Mutations in a nanobody modelled against a HicB family antitoxin

The target is a HicB family antitoxin from a type II toxin-antitoxin system of Oscillospiraceae, possibly a single domain of the protein. The site combines a strand surface, neighbouring loops and the C-terminal tail. All structures and binding outcomes described here are computed, not measured.

Target sequence: MIYSYPGCFFQRPDGKYCVVFSDLNNLAAFGSSFDQALANAVNLLAGYIYNLIMKKERIPEPSDIQTLRPYVGDGYSRAFFQTVNVDVDEYAKYYYNSKTEATVTLPRWLEEYARREQIDISAVIQAYLTERYNKQHTVG

Starting nanobody: DVQLQESGGGLVQAGGSLRLSCAASGSISSFIILGWWRQAPGKEREFVARIIGGRNTNLADSVKGRFTISIDSAENTLALQMNRLKPEDTAVYYCFAFDFDRYWGQGTQVTVSS

Computed backbone of the complex, before any changes:
């Protein structure tokens, strides 16, 4: 499944880039060059959308890049919009091949509760850690 | 170093209006993102409104149609016009700016009485 979102690219005078996804709560990636920032933005976007799918949450509609208004600020040497495309299914294939296992210890009553309710403990841990990771990658 | 100072908070009756302003020590037009967040007692800080690149605006669903965010280049300020205020809008309102670093104001109290 291919997802496309406009990225807002901002270049500092020193050549560093920031890519902001305004449709995704200002999810942002950084890089020392355009290529680095784009690569980081692709990975960040793919992981963000994958997490929403796994949590069965609403995926925000992408803005139409043709309707976005030009930037008027002067604190950066370049600013432009560019669509960032990700194949989340290809991301998921890579993600599954990179899996590892961890052992957790739970109080008996929590293990029994999770078992009776058919709660997938691995899914719960993944959702929490991914949410924490995504919060660390928003700029406000 | 950038300093942000909010003003315009206060006590207002439900249905009333307030205009918040945020003054910046540097040029307001140099920031990638400018915005307003708020925090009610016992709650997490929540997004209210933002401007990206001086043009692209987003508002939280809870304030759409009632609040307007704008930049006043002549005064070098970010403004939040708040109309049809509700008691649920009671919070400390924080000015936010981003230019690869994050900057927050100290906050201004808005209290909406029923």
């Amino acid at each position: 499944m291919i997802y496309s979102y406009p990225g807002c690219f901002f270049q500092r005078p020193d050549g560093k880039y920031c890519v902001v996804f305004s449709d995704l709560n200002n999810l942002a990636a950084f890089g020392s060059s355009f290529d680095q920032a784009l690569a980081n933005a692709v990975n960040l976007l793919a992981g963000y959308i994958y997490n929403l799918i796994m949590k069965k949450e609403r995926i925000p509609e992408p803005s139409d890049i043709q309707t976005l208004r030009p930037y008027v600020g002067d604190g950066y040497s370049r600013a432009f919009f560019q669509t960032v495309n990700v194949d989340v299914d290809e991301y998921a294939k890579y993600y599954y091949n990179s899996k590892t296992e961890a052992t957790v210890t739970l109080p008996r009553w929590l293990e029994e509760y999770a078992r009776r309710e058919q709660i997938d403990i691995s899914a719960v841990i993944q959702a929490y850690l991914t949410e924490r990771y995504n919060k660390q990658h928003t700029v406000g | 170093d950038v300093q942000l100072q909010e003003s315009g908070g206060g006590l207002v009756q439900a249905g009333g209006s307030l205009r918040l302003s945020c003054a910046a020590s540097g040029s307001i037009s140099s920031f990638i993102i400018l915005g307003w967040w708020r925090q009610a007692p016992g709650k997490e800080r929540e997004f209210v409104a933002r401007i990206i690149g001086g043009r692209n605006t987003n508002l939280a669903d809870s304030v759409k149609g009632r609040f307007t965010i704008s930049i006043d280049s002549a005064e070098n300020t970010l403004a939040l016009q708040m109309n049809r205020l509700k008691p649920e809008d009671t919070a400390v309102y924080y000015c936010f700016a981003f230019d690869f670093d994050r900057y927050w104001g100290q906050g201004t109290q808005v209290t909406v009485s029923s």

Numbering is sequential along each chain and follows no antibody scheme. Each design mutates the best binder so far, called the template. Initially, the binder's CDR1 and CDR2 meet the target loop from Arg69 to Tyr76, while CDR3 covers the strands around target Cys18 and Phe30 and reaches the tail.

Design 1 combines S27K, S29D, G54V and F98Y. Binder Ser29 hydrogen-bonds to target Asp74, Ser27 and Gly54 graze target Asp74 and Val72 respectively, and Phe98 packs against target Cys18, Phe30 and Val139. Introduced into the template, these mutations produce a predicted loss in binding, and no reliable pose emerges. A carboxylate beside target Asp74 or a hydroxyl in a nonpolar patch could be responsible, but neither is tested alone.

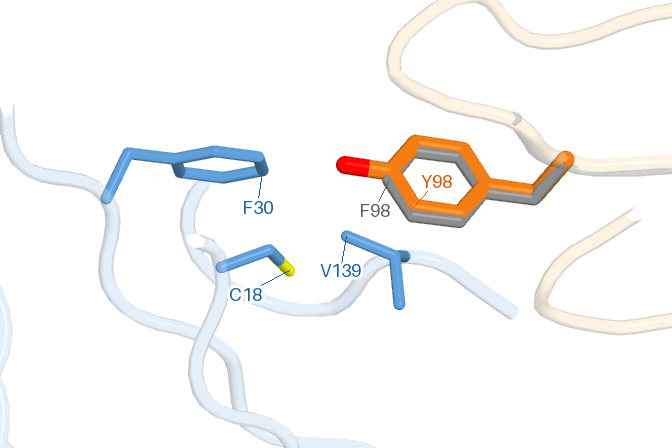
F98Y overlaid on the template pose near target Cys18, Phe30 and Val139, with the old side chain gray, the new one orange and target residues blue. The close-ups each come from a single predicted structure, whose polar contacts are dashed; a bond that most other predictions lack is treated as absent in the text.

Design 2 carries S30D, N56S, F96M and F100I. Binder Ser30 brushes target Asp74 and Gly75, and Asn56 bonds to the backbone of target Arg69. Phe96 rests on the target's tail, and Phe100 on its Arg12, Tyr17, Cys18 and Phe30. Per the model, the set probably impairs recognition. Its placement is uncertain, and the removal of two aromatic rings is one possible cause.

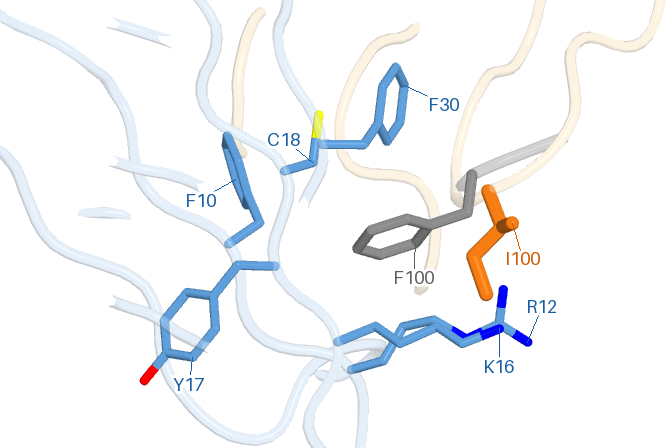
F100I overlaid on the template pose near target Arg12, Tyr17, Cys18 and Phe30.

Design 3 makes only F100Y, at the ring lying against target Arg12, Tyr17, Cys18 and Phe30. The variant is predicted to bind less tightly than the template and has no dependable pose. Since tyrosine adds only a hydroxyl, the site may lack room or a partner for that group.

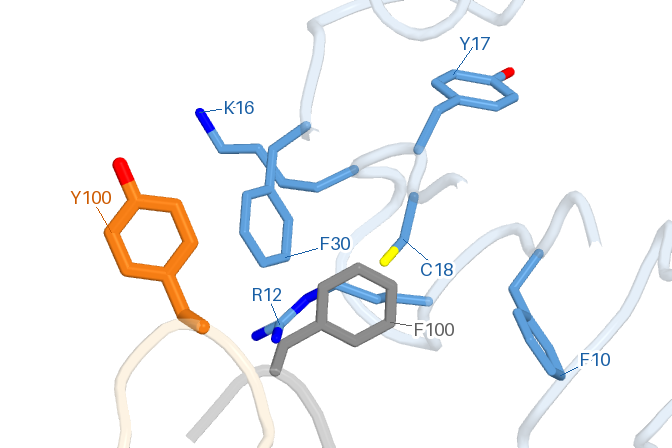
F100Y with target Arg12, Tyr17, Cys18 and Phe30.

Design 4 joins S27G, G53V, N58K and F100A. Binder Ser27 and Asn58 lightly touch target Asp74 and Ser22 respectively, Gly53 pairs backbone to backbone with target Val72, and Phe100 covers the target strands. Predicted affinity is compromised, and the binder is not placed with confidence. Alanine gives up the ring's packing and valine may distort the glycine's backbone, though their effects cannot be separated.

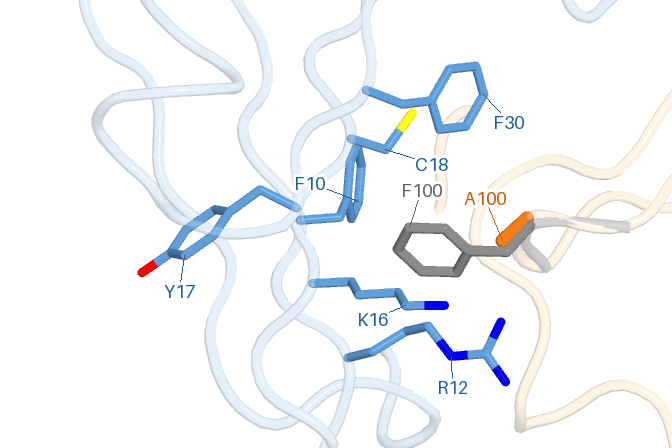
F100A overlaid on the template pose near target Arg12, Tyr17, Cys18 and Phe30.

Design 5 brings together I32V, R50K, R55Q and R102Q. Binder Ile32 packs against target Phe10 and Tyr76, and Arg50 against target Asn26 and Gly140, bonding to the latter's backbone. Arg55 lies on target Val72 and the like-charged Arg69, while Arg102 bonds to the backbone of target Thr138. The likely result is a large gain in predicted affinity, and this design becomes the template.

Binder Val32 keeps target Phe10, and Lys50 now hydrogen-bonds to target Ser22 and Asn26. Gln55 packs against target Arg69 and bonds to the Pro70 backbone, while Gln102 rests on target Val139 and bonds to the Gly140 backbone. The unchanged binder Ile33, Ile52 and Asn56 gain contact with target Val20, Cys8 and Leu68 respectively. Relieved charge repulsion and a better polar fit are plausible reasons, but no single mutation can be credited.

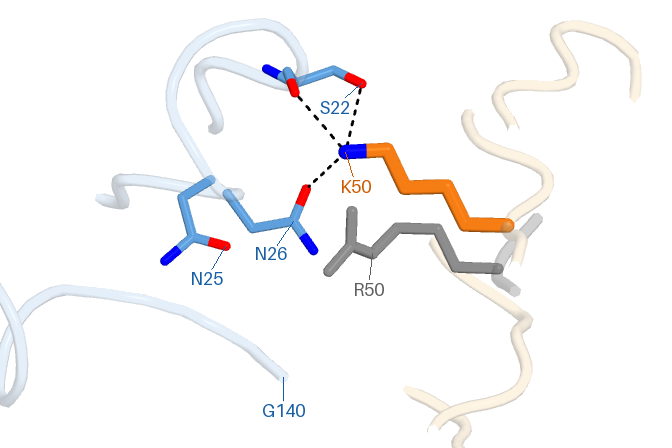
R50K with target Ser22, Asn25, Asn26 and Gly140.

Design 6 tests D99F in CDR3, where the backbone of binder Asp99 bonds to target Tyr76. The change is predicted to be strongly destabilizing for binding and yields no trustworthy pose. A backbone bond could in principle survive substitution, so the aspartate may instead help shape the loop.

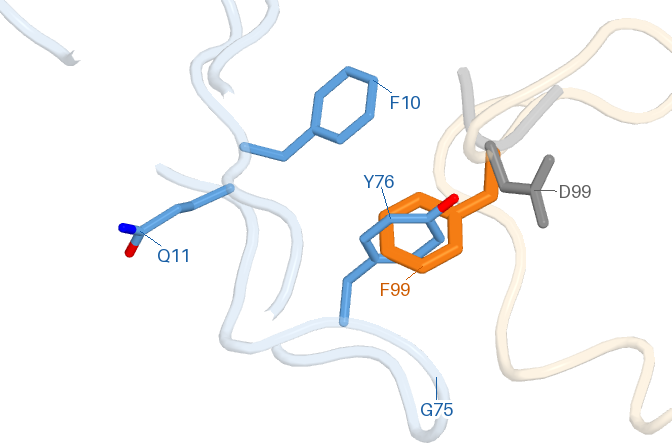
D99F overlaid on the template pose near target Phe10, Gln11, Gly75 and Tyr76.

Design 7 makes F98T, replacing a binder ring that packs against target Phe10, Cys18, Phe30 and Val139. In the template, this mutation produces a large predicted loss in binding, with no settled pose. Threonine is probably too short and polar to span this hydrophobic patch between strands and tail.

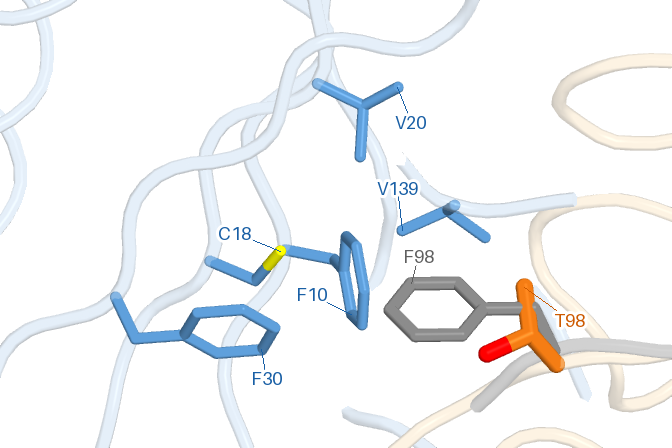
F98T overlaid on the template pose near target Phe10, Cys18, Phe30 and Val139.

Design 8 tries D99M, again at the binder residue whose backbone bonds to target Tyr76. According to the model, it probably impairs recognition severely, and the pose is unreliable. A flexible nonpolar chain apparently replaces the aspartate no better than a ring does.

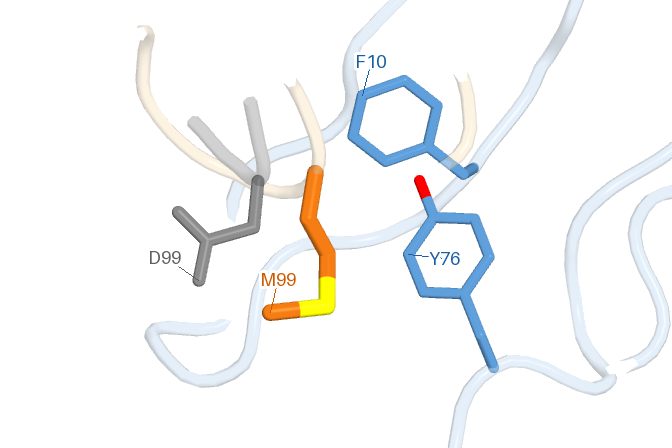
D99M with target Phe10 and Tyr76.

Design 9 introduces N58T in CDR2, where binder Asn58 has no persistent contact with the target. The variant is predicted to bind more tightly and becomes the template. Thr58 only grazes target Ser22, so the contacts do not explain the gain. Its branched side chain may suit the local binder strand.

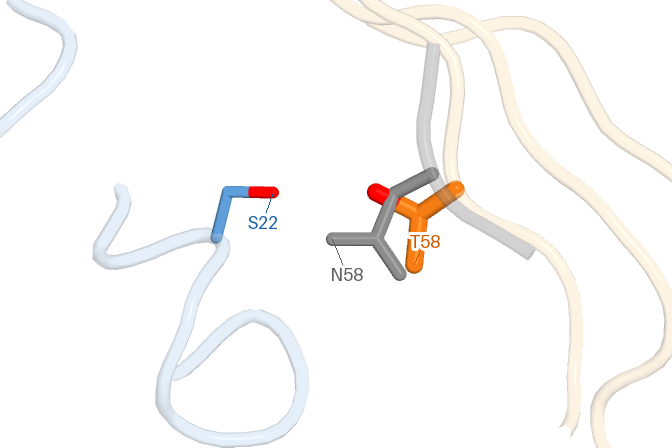
N58T with target Ser22.

Design 10 makes N56F. Binder Asn56 packs against target Arg69 and bonds to its backbone. Predicted affinity is reduced, and the pose shifts. Phe56 lies against target Cys8, Phe10, Val20, Ser22 and Asn26. The backbone of binder Ser30 gains a bond to target Arg12, and Val32 moves from target Phe10 to Cys18 and Phe30, but binder Ser29 loses its bonds to target Asp74. The new packing seems not to repay the lost polar anchors on the target loop.

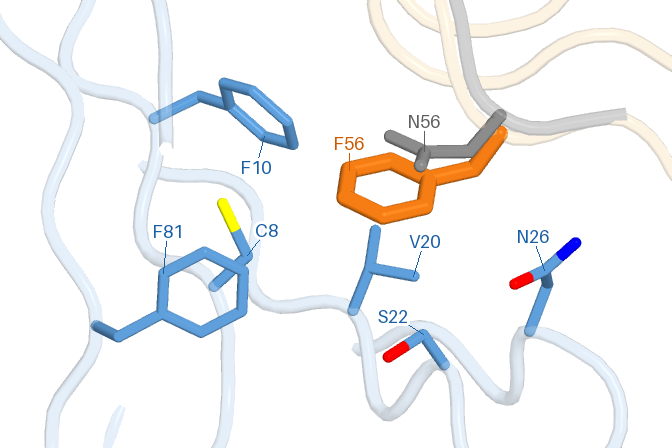
N56F, with the old binder overlaid on the new pose, near target Cys8, Phe10, Val20, Ser22 and Asn26.

Design 11 tests F31D in CDR1, where binder Phe31 makes only slight contact with target Tyr76. The prediction points to a large loss in affinity, without a credible pose. So small a contact hardly explains this. The ring may support CDR1, or the new charge may be repelled by target Asp74.

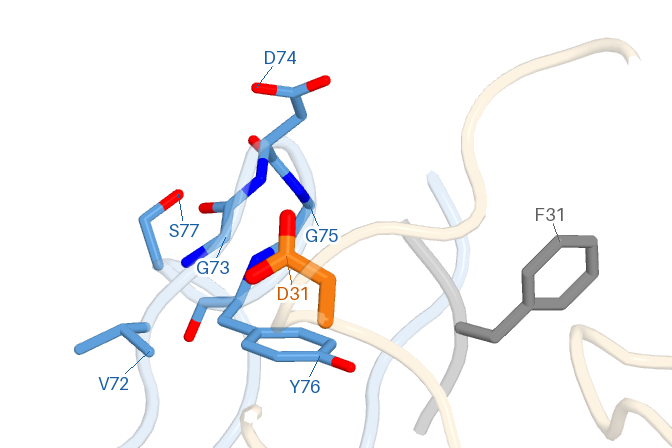
F31D overlaid on the template pose near target Val72, Asp74 and Tyr76.

Design 12 combines V32H, N56F, F100L and Q102T. Binder Val32 touches target Phe10, Asn56 holds target Arg69, Phe100 covers the target strands, and Gln102 engages target Val139 and Gly140. The set is modelled as strongly destabilizing for binding, and its placement is unresolved. N56F is unfavorable alone, and the other mutations may compound it by disturbing the strand and tail contacts.

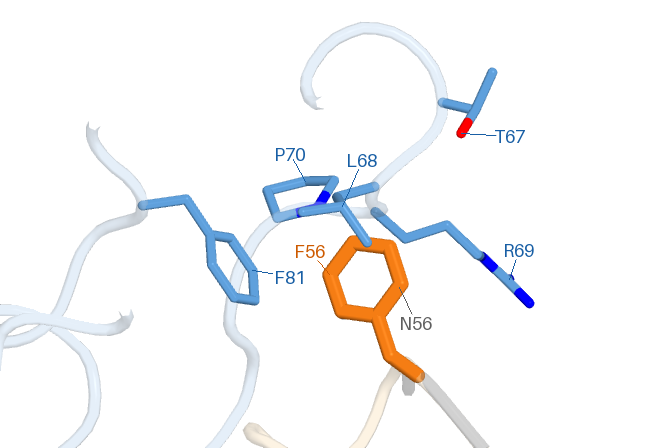
N56F overlaid on the template pose near target Leu68, Arg69, Pro70 and Phe81.

Design 13 makes D99I. In the current template, binder Asp99 just brushes target Phe10. The mutation produces a large predicted loss in binding and no convincing pose. Aromatic, flexible and branched nonpolar replacements all fare alike, which suggests a role for the aspartate beyond direct contact.

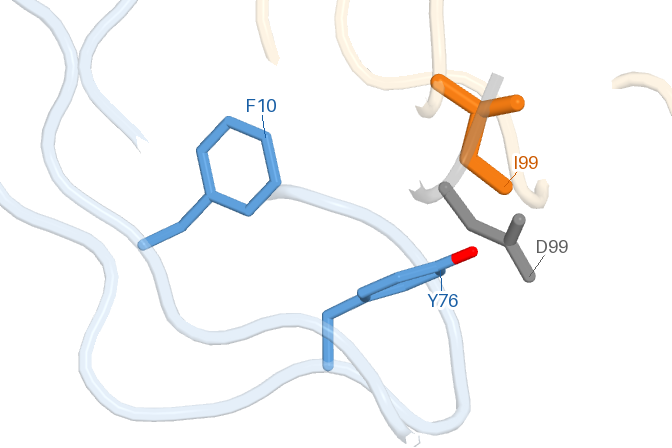
D99I with target Phe10 and Tyr76.

Design 14 carries S30I, F31I, D99E and F100R. Binder Ser30 and Phe31 skim the target loop around Tyr76, Asp99 skims target Phe10, and Phe100 packs against target Phe10, Arg12, Lys16, Tyr17, Cys18 and Phe30. Per the model, recognition is probably much impaired, and no firm pose results. Arginine could be repelled by target Arg12 and Lys16, and the combination leaves open whether glutamate can replace binder Asp99.

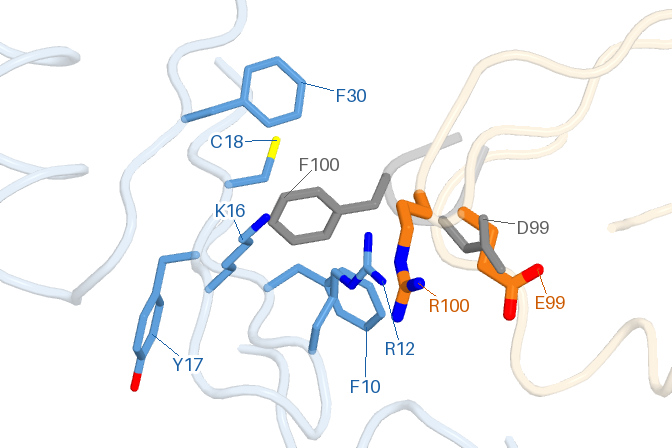
F100R and D99E overlaid on the template pose near target Phe10, Arg12, Lys16 and Phe30.

Design 15 introduces I33L in CDR1, where binder Ile33 sits loosely near target Val20, Asn26 and Val139. The variant is expected to bind more tightly and becomes the template. Leu33 packs against target Asn26. Moving the branch further from the backbone probably improves the fit without changing size or polarity.

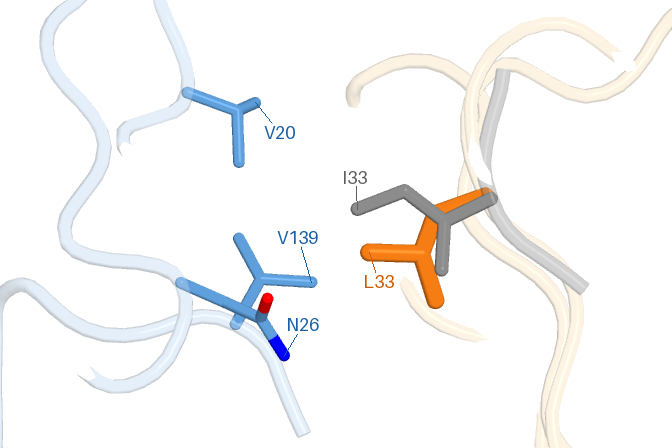
I33L with target Val20, Asn26 and Val139.

Design 16 joins F31G, G53N, T58H and F100T. The backbones of binder Phe31 and Gly53 bond to target Tyr76 and Val72 respectively, Thr58 grazes target Ser22, and Phe100 covers the target strands. Predicted affinity is severely compromised, with no well-defined pose. Losing two rings and altering both backbone anchors could each contribute.

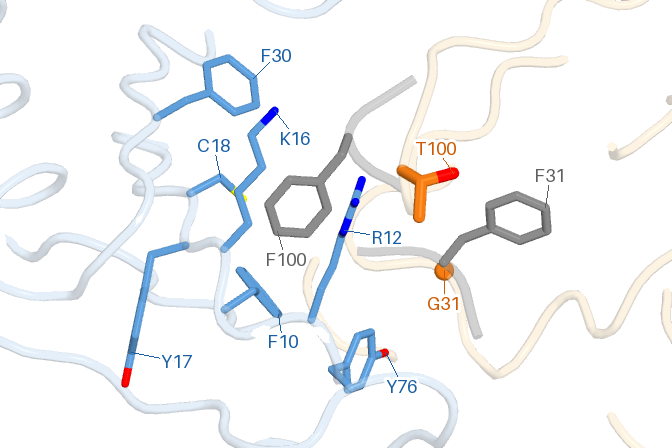
F100T and F31G overlaid on the template pose near target Phe10, Arg12, Phe30 and Tyr76.

The best binder is design 15, which carries I32V, I33L, R50K, R55Q, N58T and R102Q. Its interface is confidently modelled, and its predicted binding is far better than that of the starting nanobody.

Final nanobody: DVQLQESGGGLVQAGGSLRLSCAASGSISSFVLLGWWRQAPGKEREFVAKIIGGQNTTLADSVKGRFTISIDSAENTLALQMNRLKPEDTAVYYCFAFDFDQYWGQGTQVTVSS

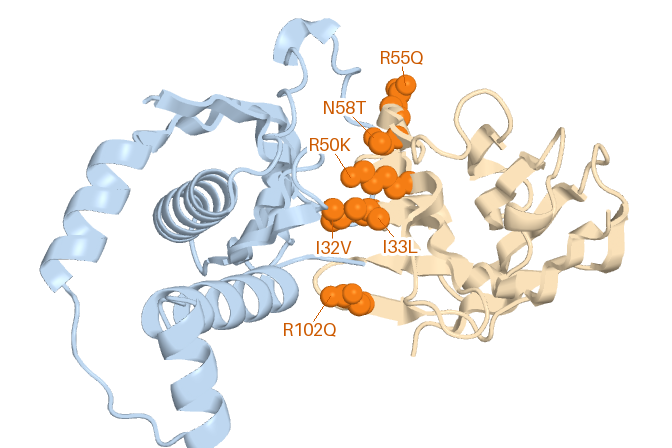
The final complex, with the target pale blue, the binder pale orange and side chains that differ from the start as orange spheres.

Against this target, the predictions favor phenylalanine at binder positions 98 and 100, covering target Phe10, Cys18 and Phe30, with aliphatic Val32, Leu33 and Ile52 alongside. They favor polar anchors on the target loop: binder Ser29 to target Asp74, the binder 31 and 53 backbones to target Tyr76 and Val72, and neutral amides at binder 55 and 56 beside target Arg69. Binder Lys50 bonds to target Ser22 and Asn26, while binder Trp37, Phe96, Gln102 and Trp104 hold the target's tail. Support for Val32, Lys50, Gln55 and Gln102 is collective, whereas Leu33 and Thr58 each help alone.

The predictions also favor keeping binder Phe31 and Asp99, despite their modest contacts. They disfavor aspartate at binder position 31, phenylalanine at 56, threonine at 98, nonpolar residues at 99 and even tyrosine at 100, and they suggest avoiding positive charge beside target Arg69.